The target was a Myxococcia deazaflavin-dependent oxidoreductase of the nitroreductase family.

Target sequence: MAPDIVKIKPKPEGLDKPYVGKIIKAMSKVNVAVYRWSGGLLGSKWRVGSAFPWGIPVLLLTAVGRKSGQPRTTPLVFIEDGGNVIVVGSQGGLPKDPLWYKNLVATPECEVQIKRRKMKMRARTATAEEREVLWPKLVAHYPDFASYATWTDRVIPVVILEPSS

Starting nanobody, numbered sequentially along its chain: DVQLQASGGGSVQAGGSLRLSCVASQNIRRFVLLGWYRQVPGSQRERVALIYEAVTAYAGSVEGRFTISRDNAKNSIYLQMNNLKPEDSAVYYCRAAGDNEYWGQGTQVTVSS

The two are predicted to dock like this:
């Protein structure tokens, strides 16, 4: 346990209600539109939770929809680690894995935009050993990940995005 | 193929203590989530405590009284239960989850007034 560094927040009342996912989806669509339109000048930081008021950088992940075959774009908190980009399927502690993660399991090739930079990448789920190294870095960057992990019974996936040529 | 063996339950008077143990047949470092759950007959199983990586969390009803811990060398998960109350009476189950999830067989805790 790392109790000295991370304060665990209680699960918000109503988090499991079905409309919460719809609200998050709507907010994500607005964020993507603003991010794309501004070239990352706007919408590239979130000011919520442990990132308030300075904000936390987000990227845009575009993956192939596993049912539709169409590109699906989602803003995500991230870190860079050894040339890789690391994202977390926490979805704010919601009980189901996010659709973007399911899409990447089906088709791991994806595109990542960080501000003006666009990169083609290939996704894989971190192993338990890789998580042991990555999770402390993710929590140090965005402490709310630790709280999200306690709000759900699912194992939150840590996804490593590796550059592809 | 992973077996979890729970033990340490029993009867105790209110205010007493018990320590539950759960021994895994394989290395518990391979699991992301370790936890203790409890169930009273006729109710849904509820989460009591968990370890997710290095972070612990507790149900509000047991916070400050129960402590979850792990011993990787012994492949064991523990639940130290202090200041027990009659409402803590239940069957306690340990859980280990990663790619798959596994549950212990349960151990009965009975707290009398």
């Amino acid at each position: 346990m790392a109790p000295d560094i991370v304060k665990i927040k209680p699960k918000p009342e109503g988090l499991d209600k079905p409309y919460v996912g719809k609200i998050i989806k709507a907010m994500s669509k607005v964020n993507v539109a603003v991010y794309r339109w501004s070239g990352g000048l706007l919408g590239s930081k979130w000011r919520v939770g442990s990132a308030f008021p300075w904000g936390i950088p987000v990227l845009l992940l575009t993956a192939v929809g596993r049912k539709s075959g169409q590109p699906r774009t989602t803003p995500l908190v991230f870190i860079e680690d050894g040339g890789n980009v690391i994202v977390v399927g926490s979805q704010g502690g919601l009980p189901k894995d996010p659709l973007w993660y399911k899409n990447l399991v089906a088709t791991p090739e994806c595109e990542v935009q960080i501000k003006r930079r666009k990169m083609k990448m290939r996704a894989r789920t971190a192993t338990a050993e890789e998580r042991e190294v990555l999770w402390p870095k993710l929590v140090a960057h965005y402490p709310d990940f630790a709280s999200y992990a306690t709000w759900t019974d699912r194992v939150i996936p840590v996804v490593i995005l590796e550059p592809s040529s | 193929d992973v077996q979890l063996q729970a033990s340490g339950g029993g009867s105790v008077q209110a205010g007493g203590s018990l320590r539950l143990s759960c021994v895994a047949s394989q290395n518990i470092r391979r699991f992301v989530l370790l936890g203790w759950y409890r169930q009273v007959p006729g109710s849904q199983r509820e989460r009591v405590a968990l370890i997710y990586e290095a972070v612990t969390a507790y149900a509000g009803s047991v916070e400050g009284r129960f402590t979850i811990s792990r011993d990787n060398a012994k492949n064991s998960i523990y639940l130290q239960m202090n200041n027990l109350k009659p409402e803590d009476s239940a069957v306690y189950y340990c859980r280990a989850a990663g790619d798959n999830e596994y549950w212990g067989q349960g151990t009965q805790v009975t707290v009398s007034s």

All structures and binding outcomes described here were predicted by computation, and none was measured.

The first variant was R29W+R30N+L50T. In the starting binder, Arg29 of CDR1 formed a salt bridge with target Glu132, Arg30 grazed target Ala128, and Leu50 of CDR2 rested against target Thr150. Predicted affinity worsened, and the starting design remained the running best. No reliable complex emerged. Losing the salt bridge may have contributed, but the three substitutions could not be judged separately.

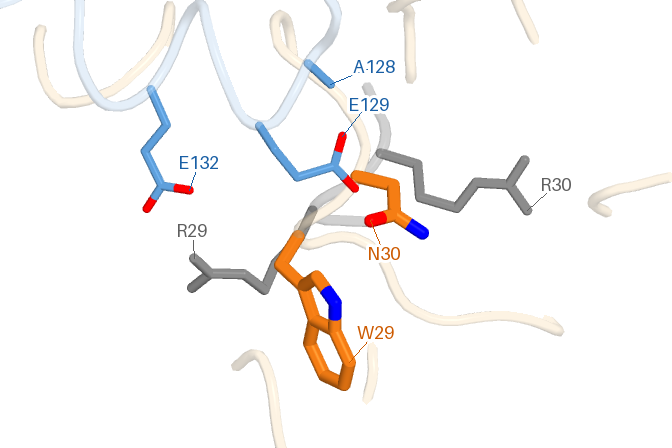
R29W+R30N near target Ala128, Glu129 and Glu132, with old side chains in gray, new ones in orange and target residues in blue. Only one of the repeated predictions is pictured each time, with dashes for its possible hydrogen bonds; the description keeps to bonds found in a majority of the models.

Y52E replaced a CDR2 tyrosine that lay against target Trp135 and Ala149 and hydrogen-bonded to the backbone of target Ile156. With Y52E, predicted binding weakened, and the variant was dropped. Its placement on the target was uncertain. A carboxylate is costly to strip of water and probably suited these nonpolar neighbors poorly.

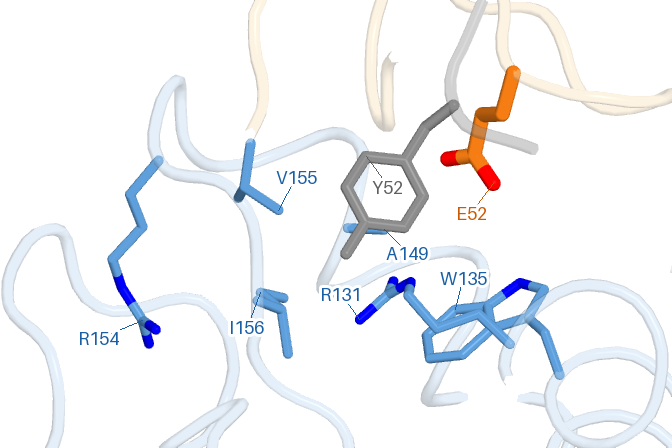
Y52E overlaid on the earlier design's pose, beside target Trp135, Ala149 and Ile156.

Y52V exchanged the same tyrosine, with its ring contacts and hydrogen bond, for a small branched side chain. Computed affinity showed a large improvement, and this variant became the running best. Val52 nestled against target Ala149 and Thr150, with no bond to Ile156. A compact nonpolar group apparently fitted this helical surface well enough to outweigh the lost hydrogen bond.

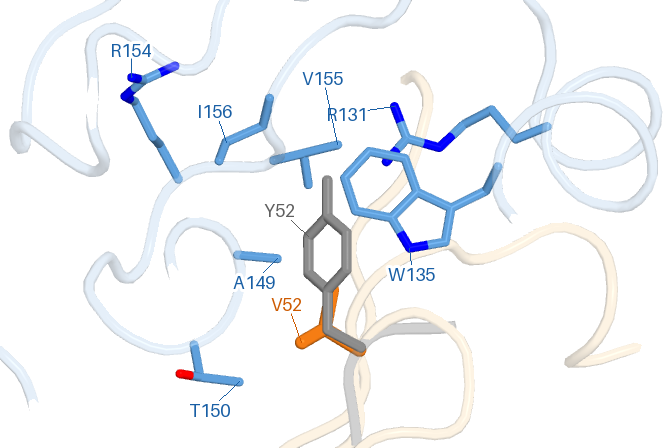
Y52V among target Trp135, Ala149, Thr150 and Ile156.

A54Y enlarged a CDR2 alanine that had no consistent contact with the target. It made essentially no difference to predicted complex formation and was not kept. Tyr54 did form a hydrogen bond with target Glu132, but such a bond may do little more than replace those both groups make with water.

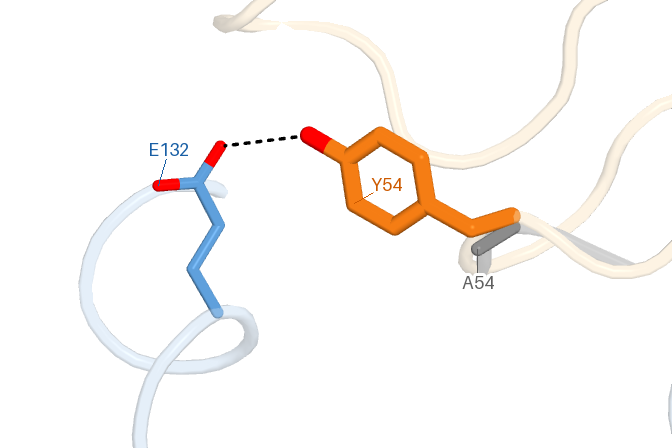
A54Y beside target Glu132.

V52L+E53W altered adjacent CDR2 residues. Val52 touched target Ala149 and Thr150, while Glu53 formed a salt bridge with target Arg131 and leaned on target Trp135. The predicted change in binding was a large decrease, so the Y52V design stayed the running best. The variant could not be placed reliably. Two larger side chains may have crowded the interface, although neither was tested alone.

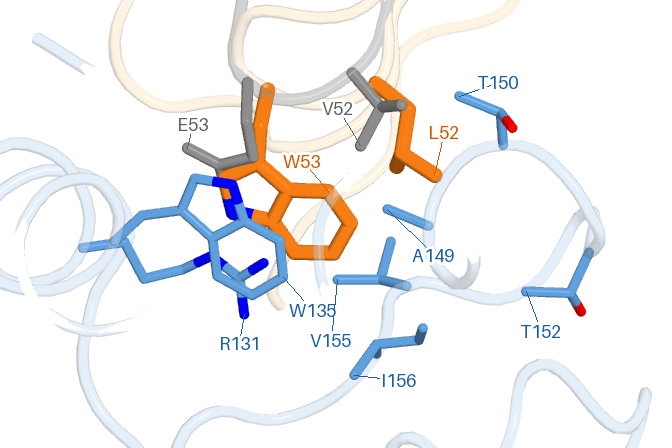
V52L+E53W overlaid on the earlier design's pose, near target Arg131, Trp135, Ala149 and Thr150.

R29Q+R30D+V52F replaced binder Arg29, the partner of target Glu132; Arg30, which brushed target Ala128 and Glu129; and Val52, seated on target Ala149 and Thr150. Modelled affinity worsened sharply, and the variant was discarded. There was no dependable structure to inspect. Possible causes included a more negative CDR1 facing the target's glutamates and the return of a ring at position 52.

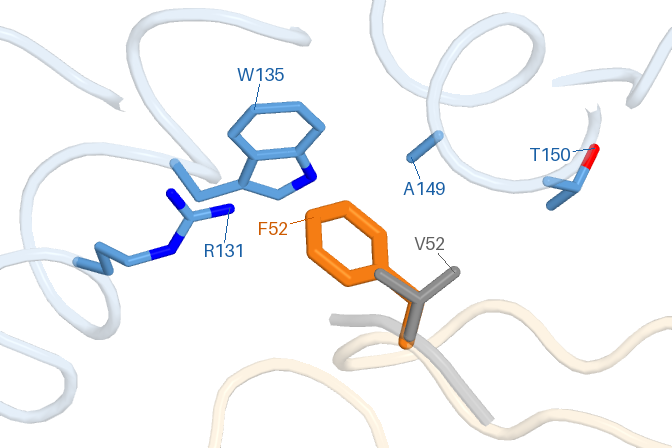
V52F overlaid on the earlier design's pose, near target Arg131, Trp135, Ala149 and Thr150.

L33A+A97E changed Leu33 of CDR1, which lay against target Asp153, and Ala97 of CDR3, which just reached target Val155. With this pair, predicted binding weakened greatly, and neither substitution was retained. The bound arrangement was unresolved. Shortening the leucine might have left a gap, or the glutamate might have been repelled by the loop bearing Asp153.

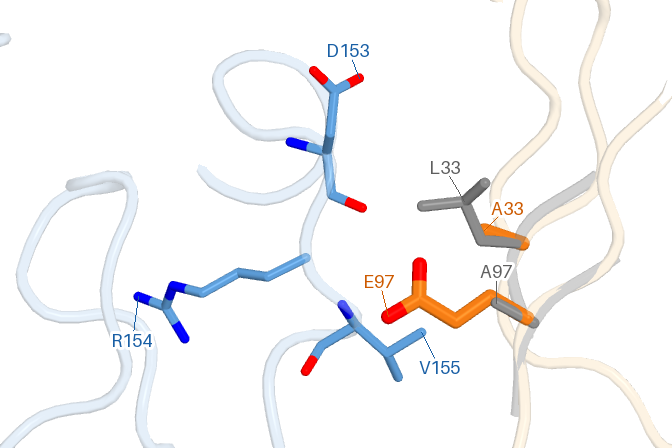
L33A+A97E overlaid on the earlier design's pose, beside target Asp153, Arg154 and Val155.

E53F+V55Y+R95Y introduced three aromatic side chains. Binder Glu53 had engaged target Arg131 and Trp135, Val55 had touched target Ile8 and Thr150, and Arg95 had hydrogen-bonded to the backbone of target Asp153. Computed affinity declined steeply from the running best, which stood. No trustworthy complex was obtained. Trading polar interactions for bulky rings was a plausible cause, though no single substitution could be blamed.

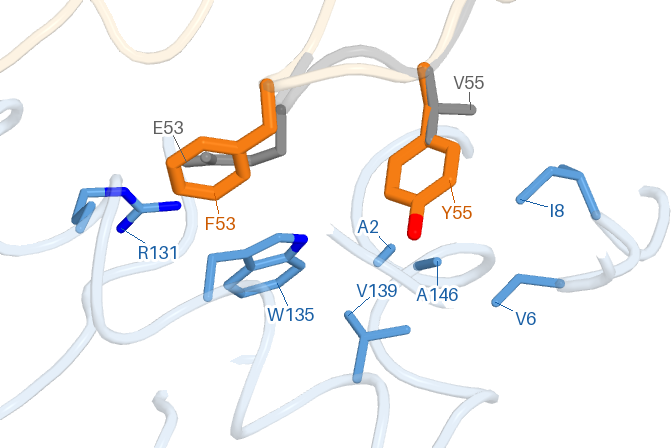
E53F+V55Y overlaid on the earlier design's pose, near target Ile8, Arg131 and Trp135.

A57E placed a charge where the binder's alanine met target Thr150. The modelled consequence for complex formation was negligible, and alanine was retained. Glu57 still lay against Thr150, suggesting that the base of its side chain preserved the contact while the carboxylate stayed in water.

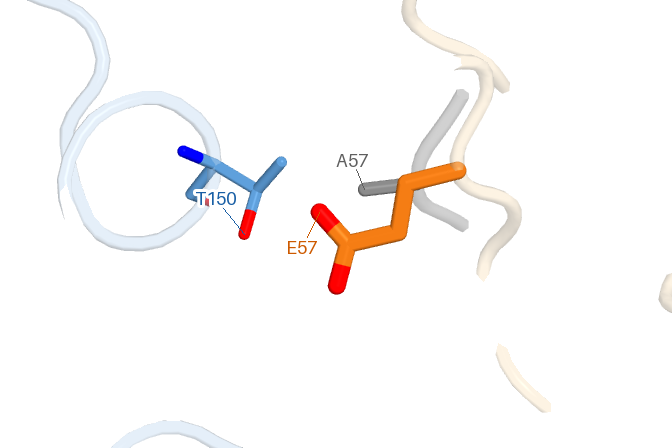
A57E beside target Thr150.

E53R+G98L reversed the charge of binder Glu53, next to target Arg131 and Trp135, and added a side chain to Gly98 of CDR3, which skimmed target Val155. Predicted binding showed a large decrease, and the variant was set aside. Its contacts could not be established. Repulsion between the new arginine and target Arg131 was a reasonable guess, but the leucine could also have contributed.

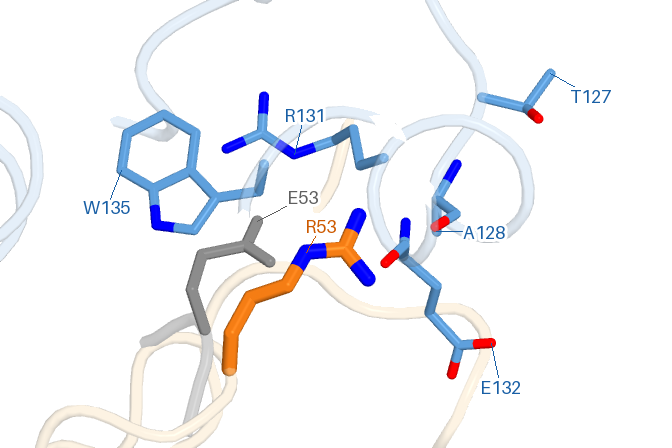
E53R overlaid on the earlier design's pose, near target Arg131, Glu132 and Trp135.

V32M+G98L combined the same glycine substitution with a change to Val32 of CDR1, which sat among target Ala128, Arg131 and Val155. Predicted affinity worsened greatly, leaving the running best unchanged. Again the complex was poorly defined. Methionine may have been too long for the valine's niche, although G98L, shared with the previous variant, remained a suspect too.

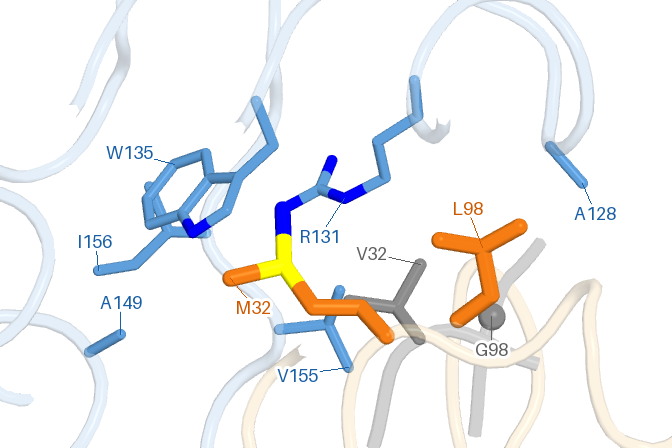
V32M+G98L near target Ala128, Arg131 and Val155.

F31R replaced a CDR1 phenylalanine in only glancing contact with target Ala128. With F31R, modelled binding weakened, and phenylalanine was kept. Arg31 found no lasting partner on the target, while binder Arg30 gained a salt bridge to target Glu129. These contacts did not explain the decline; perhaps the ring had supported the shape of CDR1.

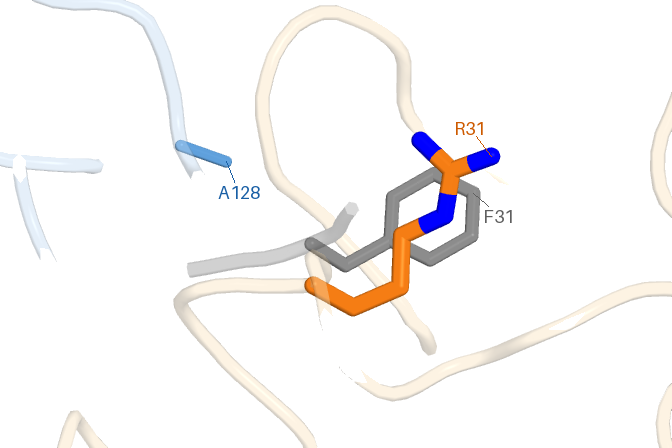
F31R beside target Ala128.

A54F+G98F put rings at binder Ala54, which lacked a steady partner, and Gly98, which lightly touched target Val155. Computed affinity improved over the running best, and both substitutions were carried forward. Phe54 reached target Met1, while Phe98 spread across target Thr127, Ala128, Arg131 and Val155. Burying more surface probably helped, but the share due to each ring was unknown.

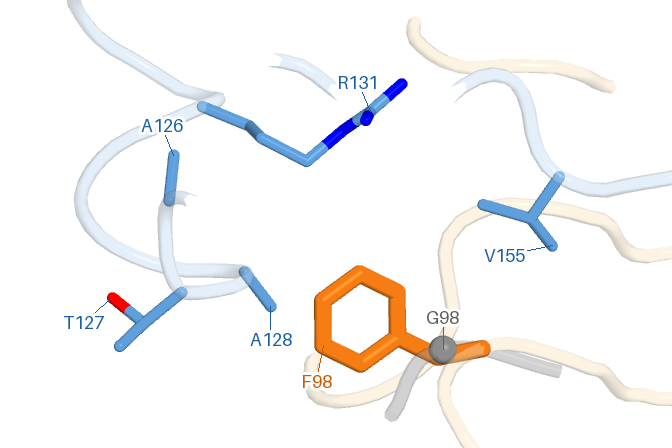
G98F among target Thr127, Ala128, Arg131 and Val155.

R30E+L33N+E53G changed binder Arg30, at the fringe of target Ala128; Leu33, against target Asp153 and Val155; and Glu53, which paired with target Arg131 and touched Trp135. The predicted consequence for complex formation was a gain, making this the running best. Glu30 still grazed Ala128, Asn33 kept the Val155 contact, and Gly53 lost the salt bridge and scarcely met Trp135. Elsewhere, binder Phe54 gained contact with target Ala2, while Phe98 lost its packing against target Arg131 and Val155. The contacts did not readily account for the gain, although glycine may have let CDR2 settle differently.

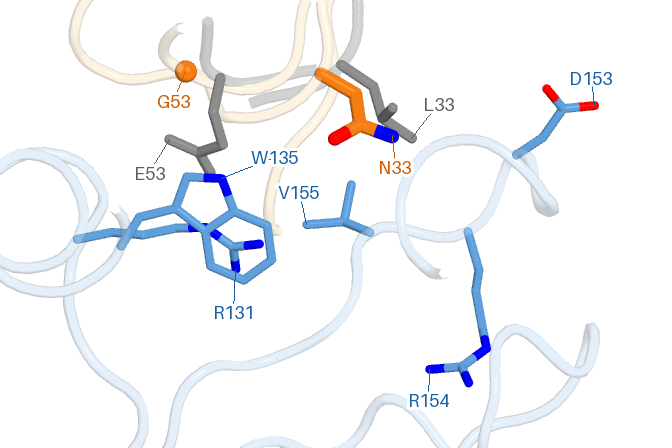
L33N+E53G near target Arg131, Trp135, Asp153 and Val155.

V52F was then made alone, replacing a valine that now rested on target Trp135 and Ala149. The computed change in binding was a large decrease, and valine stayed. Phe52 touched both of those residues and also target Arg131, so wider contact did not mean a better fit. Together with Y52V, this suggested that the site accommodated an aromatic ring poorly.

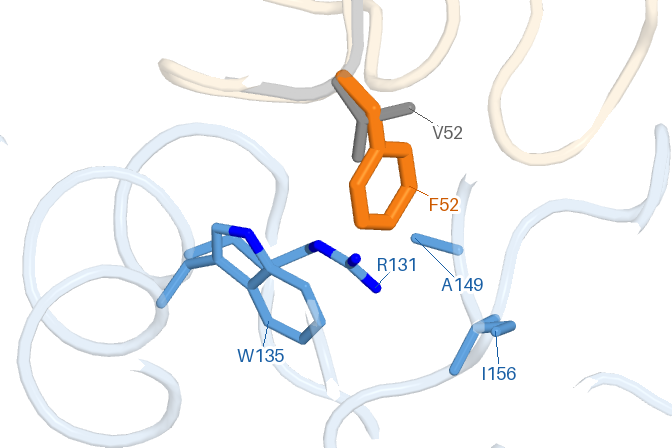
V52F among target Arg131, Trp135, Ala149 and Ile156.

The best design overall carried R30E+L33N+Y52V+E53G+A54F+G98F. Its interface was modelled with confidence, and its predicted binding was far better than that of the starting nanobody.

Final sequence: DVQLQASGGGSVQAGGSLRLSCVASQNIREFVNLGWYRQVPGSQRERVALIVGFVTAYAGSVEGRFTISRDNAKNSIYLQMNNLKPEDSAVYYCRAAFDNEYWGQGTQVTVSS

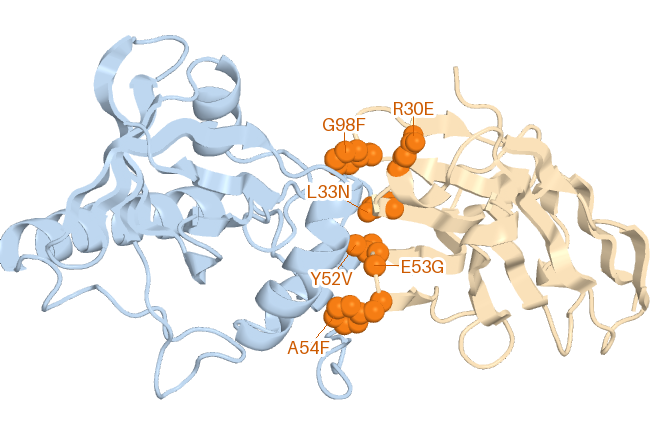
The whole final complex, with the target in pale blue, the binder in pale orange and side chains that differ from the start as orange spheres.

Against this target, the predictions most clearly favored a compact nonpolar residue at binder position 52, with valine facing target Trp135 and Ala149. They also favored phenylalanines at 54 and 98, introduced as a pair. In the final model, Phe54 lay against target Ala2, Pro3, Trp135, Pro136 and Val139, and Phe98 against target Thr127 and Ala128. Glu30, Asn33 and Gly53 of the binder were favored only as a group.

Small nonpolar binder residues supplied further packing: Val32 against target Ala128, Arg131 and Val155, Val55 against target Ile8, and Ala57 against target Thr150, where glutamate was also tolerated. The polar contacts centered on target Asp153, which formed a salt bridge with binder Arg47 and accepted hydrogen bonds from Tyr37 and, through its backbone, Arg95. Arg47 also bonded to the backbone of target Thr150 and Thr152, and binder Arg29 paired with target Glu132. These donors and positive charges appeared in both the starting and final interfaces, although none was tested individually.

The predictions argued against an aromatic ring or glutamate at binder position 52 and against arginine at 31. Less certainly, because the substitutions came in combinations, they disfavored bulky residues at 53, leucine at 98, a longer side chain at 32, and the removal of Arg29 or Arg95.